A Minibinder for the Acidic Loop of dTTP/UTP Pyrophosphatase

A glutamate, set between an aspartate and a threonine in an acid-rich loop, marked the binding site on this gammaproteobacterial dTTP/UTP pyrophosphatase. A helical binder of 78 residues was varied against it. All structures and outcomes came from computation, and none was measured.

Target sequence: MTLILASASPRRQELLLQIGVSFEVQPADIDETSLAGESPEAYVERLALEKARHIAAKRPGSVVLAADTTVVHNEASGEYVESRILGKPADREEALAMIRMLSGSGHLVQTGIALVDGPGEKVFSQVVTTRVRFRTLALSEIEAYCDTGEGADKAGGYGIQGKGAVLIDGIEGSYSNVVGLPLAETALLLRQANIPIWQ

Starting binder: QSERERKIFQAFINEVYRRVKKRQGEEEGERFKREAEEIKNEEGLSKKEFIKKIYRLKFGISYRQLKKIYEKVKEELQ

In silico complex, binder last:
């Protein structure tokens, strides 16, 4: 039985390797356009499912694991809270804006994970949320971090594992979720499909 | 703006329109098309500036996806 990771993310690959899982990589190329009125939770779960199903259709004898991660910043707008999805920054200007927005505040990292067990004809999915808090950052510090380039390929414009570790003064929930794949929850899904860990 | 580049811009708009219409409905698709056509008509836009302006319309497609779409339609027009 072959596990396929339907993700090109090096971080997700490294995380699965970290817990001793054997897998093949086959990225899913799907339309990631959001639906009208779709919440961040619904979005990441739908994309994880669509990625997993897309690859499962090509590899029907395999177990397929997929994920999708986003950063969500909630901001007061009058008497309402406005949720903003922070994707990968388009350029330096957007990266600076993202880090400035997150500075001195809390935000959410939300990952949809999906597993399609082709042989067992079962589909599982869930959304995992971690709360992350940035310390207050000086403007020069924000500019210096963005100029490292570390966050250019990451939601929210930052990475917790490397140089960006110094931006964060606390988290509530799964650390590996912030990296890109919530490992405790993923391991439980792998068990449902009889995929061994710690090998 | 070369004639070929304007053809690529239009093919790009058509593909993004198709995705917005499919995921967000007819009204959102038509709004995208109208706004994107106005951007296409601006003089002197580079490829990078054009894609970035389309991205900033915020129709629910990531900048990475927009770059991928652009390269795909460019390749198909060769």
């Amino acid at each position: 039985m072959t596990l396929i990771l339907a993700s090109a993310s090096p971080r997700r690959q490294e995380l699965l390797l970290q817990i001793g899982v054997s897998f093949e990589v086959q990225p899913a190329d799907i339309d990631e356009t959001s639906l009208a009125g779709e919440s961040p939770e619904a979005y990441v779960e739908r994309l994880a499912l669509e990625k997993a199903r897309h690859i499962a259709a090509k590899r029907p004898g395999s177990v397929v694991l997929a994920a999708d991660t986003t950063v969500v910043h909630n901001e007061a707008s009058g008497e309402y809270v406005e949720s903003r999805i922070l994707g990968k920054p388009a350029d330096r200007e957007e990266a600076l804006a993202m880090i400035r927005m997150l500075s001195g505040s809390g935000h959410l990292v939300q990952t949809g994970i999906a597993l399609v067990d082709g042989p067992g004809e079962k589909v599982f999915s869930q959304v995992v949320t971690t709360r992350v808090r940035f310390r207050t950052l000086a403007l020069s510090e924000i500019e210096a971090y963005c100029d490292t380039g570390e966050g250019a390929d990451k939601a929210g414009g930052y990475g917790i594992q490397g140089k960006g570790a110094v931006l964060i003064d606390g988290i509530e929930g799964s650390y590996s979720n912030v990296v890109g794949l919530p490992l405790a929850e993923t391991a439980l899904l792998l068990r449902q499909a009889n995929i061994p860990i710690w090998q | 703006q070369s004639e070929r580049e304007r053809k690529i811009f239009q093919a790009f708009i058509n593909e993004v329109y198709r995705r917005v219409k499919k995921r967000q409905g007819e009204e959102e698709g038509e709004r995208f098309k109208r706004e994107a056509e106005e951007i296409k008509n601006e003089e002197g836009l580079s490829k990078k500036e054009f894609i970035k302006k389309i991205y900033r319309l915020k129709f629910g497609i990531s900048y990475r996806q927009l770059k991928k779409i652009y390269e795909k339609v460019k390749e198909e027009l060769q």

Target Glu32 belonged to a loop spanning Asp29 to Ala36, which faced the binder's first and fourth helices and its loop around Gly60. The binder's third helix met a second acidic patch, target Ala90 to Glu94. Each round altered the best design so far, called the reference, and every substitution was in the binder.

Round 1. Once Arg19His/Phe59Val was in the sequence, predicted affinity was far lower, and the pair was discarded. Arg19, in the first helix, had formed a salt bridge with target Asp31, while loop residue Phe59 only grazed target Thr33. The variant had no reliable pose. Histidine, shorter and mostly neutral, was probably a poor partner for the aspartate.

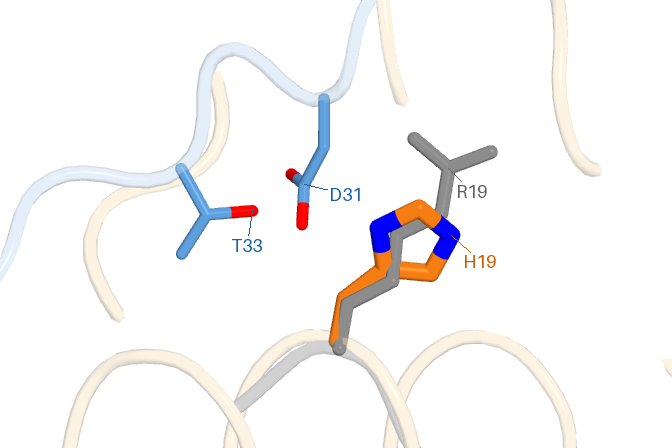
Arg19His near target Asp31 and Thr33, with the old side chain gray, the new one orange and target residues blue. Only one of the repeated predictions is pictured each time, with dashes for its possible hydrogen bonds; the description keeps to bonds found in a majority of the models.

Round 2. Modelled binding after Arg23Lys/Ile39Val/Ser62Pro was better, and this variant became the reference. In the first helix, Lys23 gave up arginine's salt bridges to target Asp31 and Glu50 but lay against Asp31, Thr33 and Leu35, still near the like-charged Arg46. Loop residue Pro62 gained packing on target Glu32, and position 39 in the second helix stayed clear of the target. The new packing may have helped, although no substitution was tested alone.

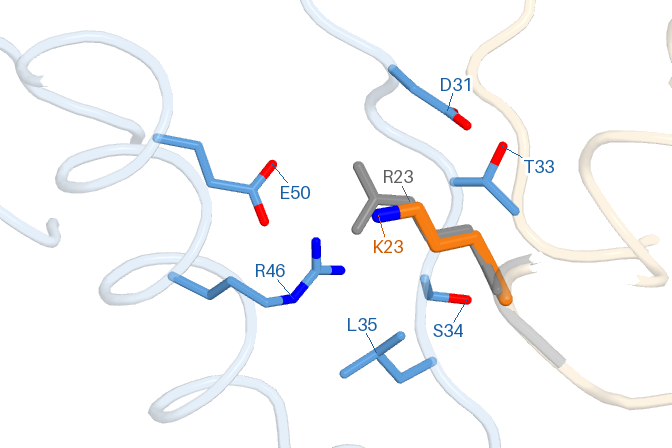
Arg23Lys with target Asp31, Thr33, Leu35, Arg46 and Glu50.

Round 3. Following Gln24Met/Lys68Arg, the target was predicted to be bound far more weakly, and neither change was kept. Gln24, in the first helix, had hydrogen-bonded to the backbone of target Ser34 and rested on Ala36; methionine only brushed them. Arg68, in the fourth helix, gained salt bridges to target Asp29 and Glu32, but binder Arg64 lost its own to Glu32. The new pairing apparently did not repay these losses.

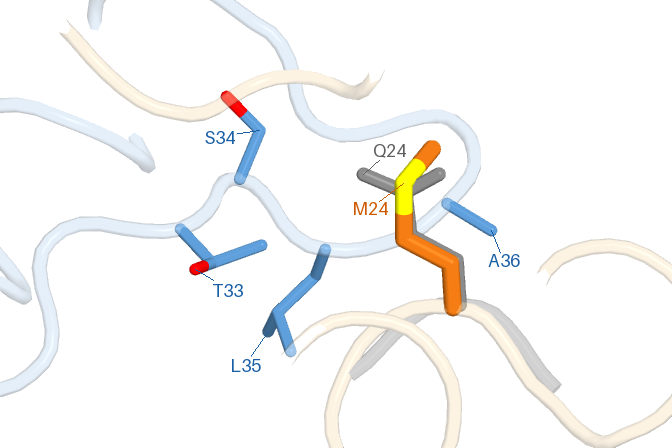
Gln24Met beside target Ser34, Leu35 and Ala36.

Round 4. With Lys58Leu/Gly60Asn in the binder's loop, computed affinity fell steeply, and the reference stood. Leucine forfeited the salt bridge to target Glu94. Asn60 preserved glycine's backbone hydrogen bond to target Ser34 and added packing on Thr33, while binder Gln24 gained a hydrogen bond to Ser34. The missing charge was the likelier cause.

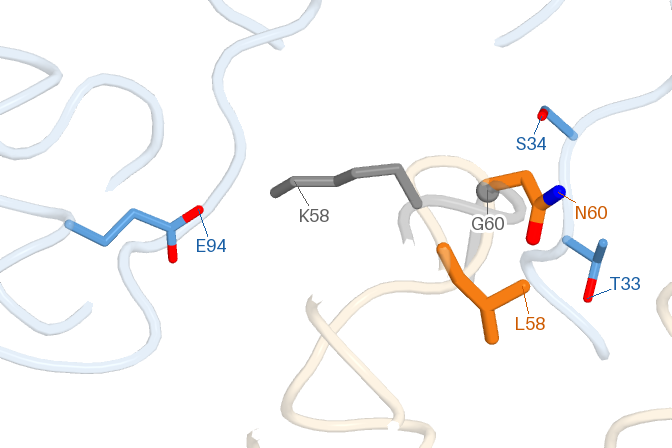
Lys58Leu and Gly60Asn with target Thr33, Ser34 and Glu94.

Round 5. Predicted binding after Gly29Ala/Leu66His surpassed that of the reference, and both substitutions were carried forward. Neither position, in the second and fourth helices respectively, touched the target steadily before or after, so contacts did not explain the gain. Alanine may have steadied its helix, as it often does in place of glycine.

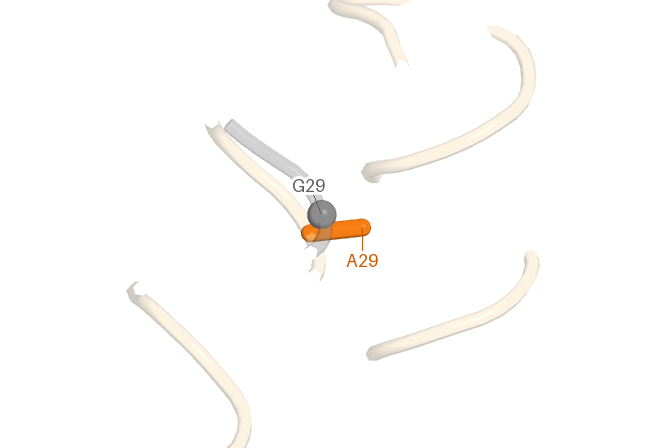
Gly29Ala, with no target residue close enough to be drawn.

Round 6. Following Arg19Tyr/Arg64Leu, the target was expected to be held far less well, and the pair was dropped. Arg19 had paired with target Asp31, and Arg64 of the fourth helix with Glu32, despite the nearby target Lys88. Neither replacement could form a salt bridge, which may explain why no dependable pose emerged.

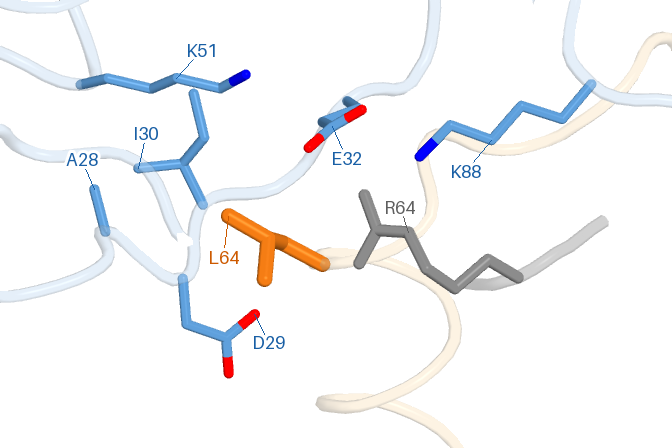
Arg64Leu, laid onto the earlier design's pose, near target Asp29, Glu32, Lys51 and Lys88.

Round 7. Once Lys23Gln/Tyr63Ile/Gln65Lys was introduced, modelled affinity was much lower, and the reference was retained. Lys23 had lain along the target's acidic loop. In the fourth helix, Tyr63 had rested on target Ala90, and Gln65 had hydrogen-bonded to the backbone of target Ile30 and Glu32. Without a credible pose, the loss could not be apportioned.

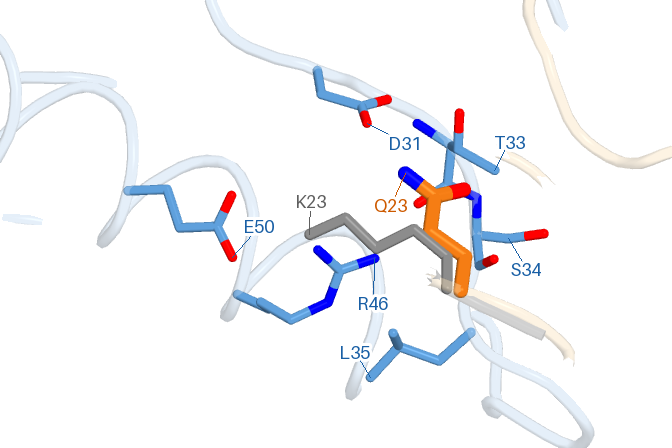
Lys23Gln, laid onto the earlier design's pose, near target Asp31, Thr33, Leu35 and Arg46.

Round 8. Computed binding after Lys23Met/Gln65Met was far worse than that of the reference, and both were set aside. Met23 still packed on target Thr33 and Leu35 but no longer on Asp31. Met65 kept its packing on target Glu32 while losing the hydrogen bonds to the backbone. Nonpolar contact seemed insufficient along so polar a loop.

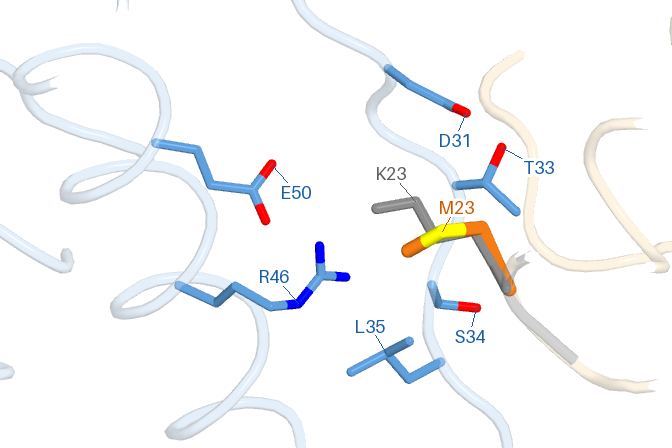
Lys23Met with target Asp31, Thr33, Leu35 and Arg46.

Round 9. Following Tyr55Phe/Pro62Ala/Lys68Arg, the predicted hold on the target was much weaker, and none was adopted. Tyr55, in the third helix, had packed on target Ala90 and Glu94 and hydrogen-bonded to the latter. Pro62 had lain against target Glu32, and Lys68 had paired with Asp29. The variant's placement was uncertain. Removing the tyrosine hydroxyl was one plausible cause, though Lys68Arg had also featured in the loss of round 3.

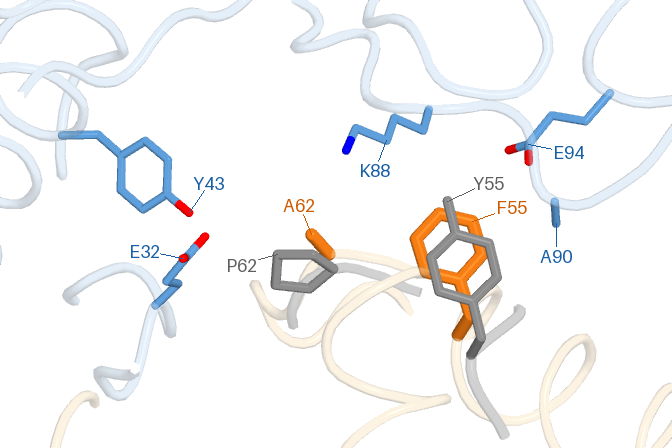
Tyr55Phe and Pro62Ala with target Glu32, Tyr43, Ala90 and Glu94.

Round 10. With Pro62Arg/Arg64Tyr in the sequence, predicted affinity was higher, and the variant became the reference. Where proline had only packed on target Glu32, Arg62 formed salt bridges with Glu32 and target Asp68, and both packed on and hydrogen-bonded to Tyr43, despite the like-charged Lys51 nearby. Tyr64 exchanged a salt bridge with Glu32 for a hydrogen bond and shed the repulsion from target Lys88. Together, the substitutions appeared to move a positive charge to a more receptive spot.

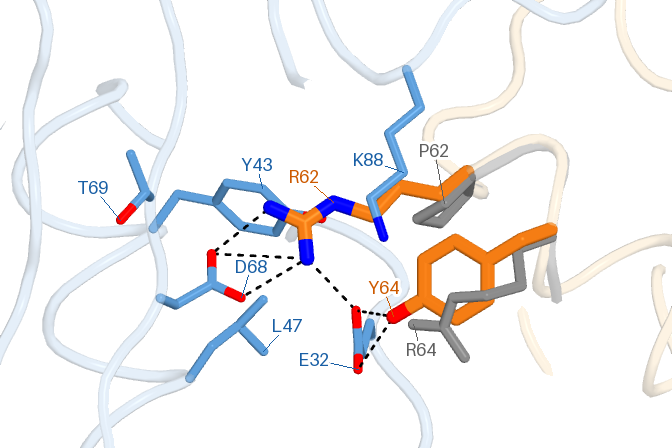
Pro62Arg and Arg64Tyr with target Glu32, Tyr43, Asp68 and Lys88.

Round 11. Modelled binding after Lys23Gln/Lys58His fell well below that of the reference, which was kept. Gln23 maintained the packing on target Thr33 and Leu35 and removed the like charge near Arg46. His58, however, lost the salt bridge to target Glu94, and binder Gln24 slipped off target Ala36. As in round 4, the result suggested a need for charge at position 58.

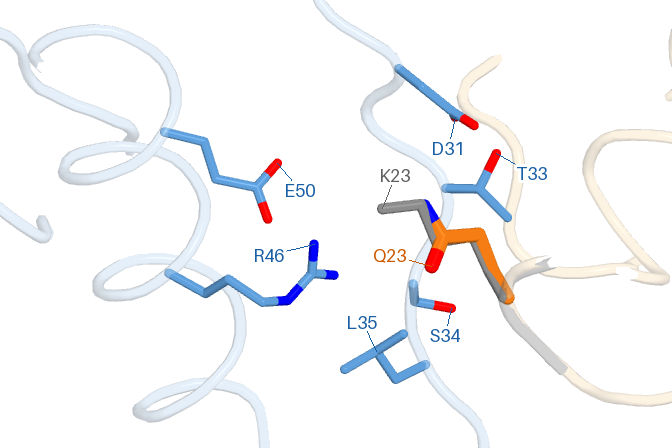
Lys23Gln with target Thr33, Leu35, Arg46 and Glu50.

Round 12. Following Lys23Tyr/Lys58Phe, the target was predicted to be bound far less tightly, and the pair was rejected. Tyr23 packed on target Asp31, Thr33 and Leu35 and made a backbone hydrogen bond with Ala36, while binder Gln24 gained a hydrogen bond to target Ser34. Phe58 settled on target Thr33, abandoning the salt bridge to Glu94. The added contacts apparently could not make up for the lysines.

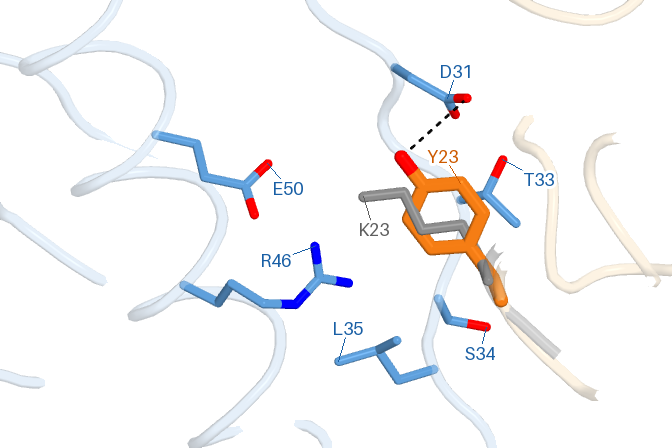
Lys23Tyr with target Asp31, Thr33, Ser34 and Leu35.

Round 13. Once Tyr55Asp/Gly60Leu/Ile61Phe was in place, expected affinity dropped sharply, and the reference was unchanged. Tyr55 had engaged target Ala90 and Glu94, Gly60 the backbone of Ser34, and loop residue Ile61 the side of Thr33. No trustworthy pose remained. Aspartate may have been repelled by Glu94, and the larger loop residues may have crowded the target.

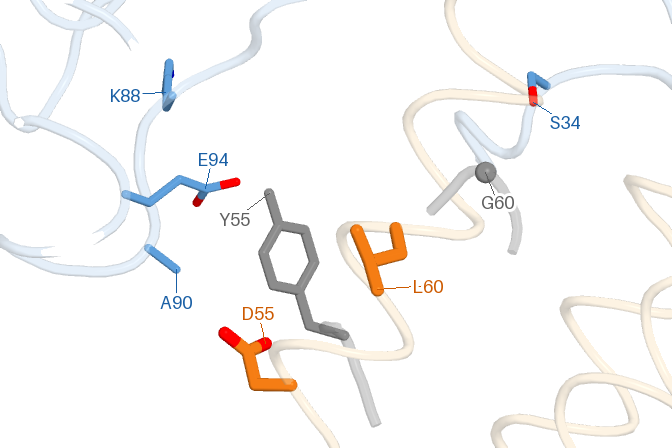
Gly60Leu and Tyr55Asp, laid onto the earlier design's pose, near target Ser34, Ala90 and Glu94.

Round 14. Computed binding after Ile61Trp/Lys68Ser was much poorer than that of the reference, and both were discarded. The packing of Ile61 on target Thr33 and the salt bridge from Lys68 to target Asp29 gave way to an unsettled pose. Tryptophan was perhaps too bulky, and serine was short and uncharged.

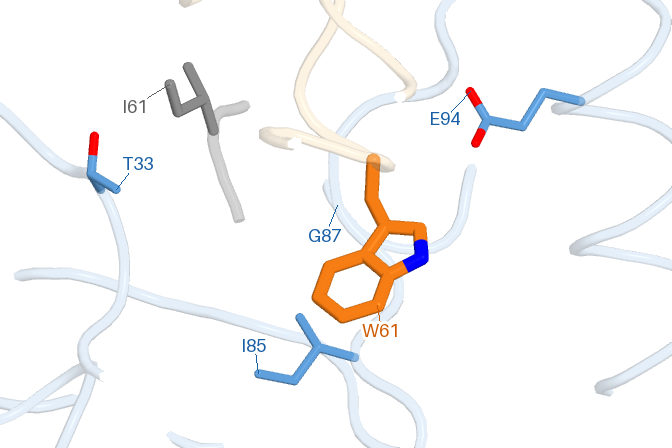
Ile61Trp, laid onto the earlier design's pose, near target Thr33, Ile85, Gly87 and Glu94.

Round 15. Following Arg56Tyr/Gln65Tyr, the modelled grip on the target was far weaker, and neither was retained. Arg56, in the third helix, had formed salt bridges with target Asp91 and Glu93; tyrosine merely skimmed that patch. Tyr65 still hydrogen-bonded to the backbone of target Ile30 and now packed on Asp31, but lost its hold on Glu32. Either loss could have contributed.

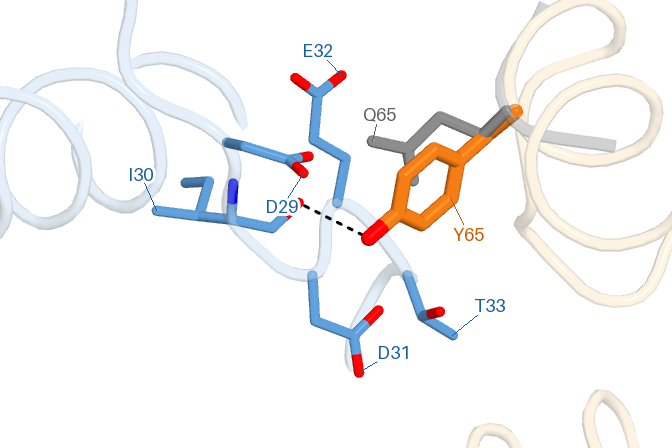
Gln65Tyr along target Asp29, Ile30, Asp31, Glu32 and Thr33.

Round 16. With Arg19Tyr/Arg56His/Tyr63Ile in the sequence, predicted affinity was far lower, and the reference stood. The arginines had paired with target Asp31, Asp91 and Glu93, and Tyr63 had rested on Ala90. The variant could not be placed with assurance, probably because charge was withdrawn from both acidic patches at once.

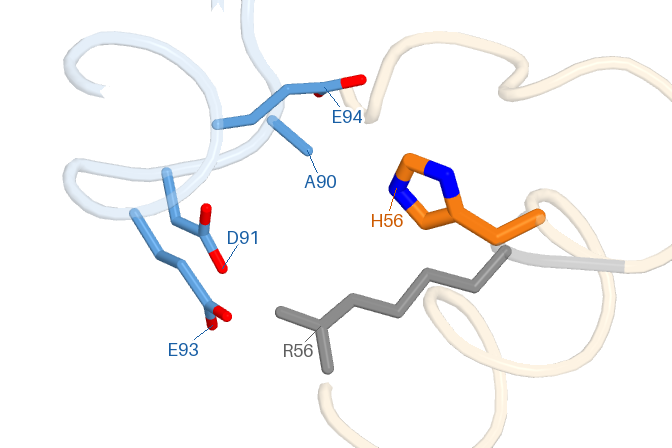
Arg56His, laid onto the earlier design's pose, near target Ala90, Asp91, Glu93 and Glu94.

The best design overall came from round 10 and carried Arg23Lys/Gly29Ala/Ile39Val/Ser62Arg/Arg64Tyr/Leu66His relative to the start. Its interface was modelled with confidence, and its predicted binding was far better than the starting binder's.

Final binder: QSERERKIFQAFINEVYRRVKKKQGEEEAERFKREAEEVKNEEGLSKKEFIKKIYRLKFGIRYYQHKKIYEKVKEELQ

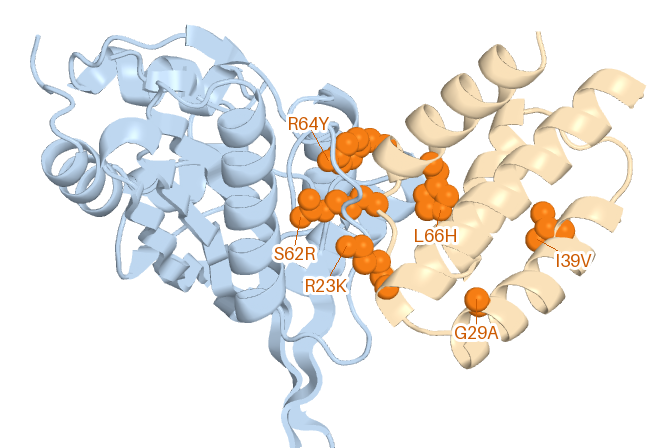
The final complex, with the target pale blue, the binder pale orange and side chains that differ from the start as orange spheres.

Substitutions always came in groups, so single-position preferences remained inferences. The predictions favored long, positive binder side chains facing the target's acids: Arg19 at Asp31, Lys68 at Asp29, Lys52 and Arg56 at the Asp91 and Glu93 patch, Lys58 at Glu94, and Arg62 between Glu32 and Asp68. They also favored hydrogen bonds to the target loop's backbone from binder Gln24, Gly60 and Gln65, and tyrosine hydroxyls at binder positions 55 and 64, facing target Glu94 and Glu32. Packing came from binder Lys23 on target Thr33 and Leu35, Ile61 on Thr33, and Tyr63 on Ala90.

The predictions disfavored variants that neutralized binder positions 19, 23, 56 or 58, replaced the glutamines at 24 or 65, enlarged positions 60 or 61, or put an acid opposite target Glu94. Extra contacts were not enough in themselves, and the favored design kept both acidic patches paired while holding the backbone of the target's loop.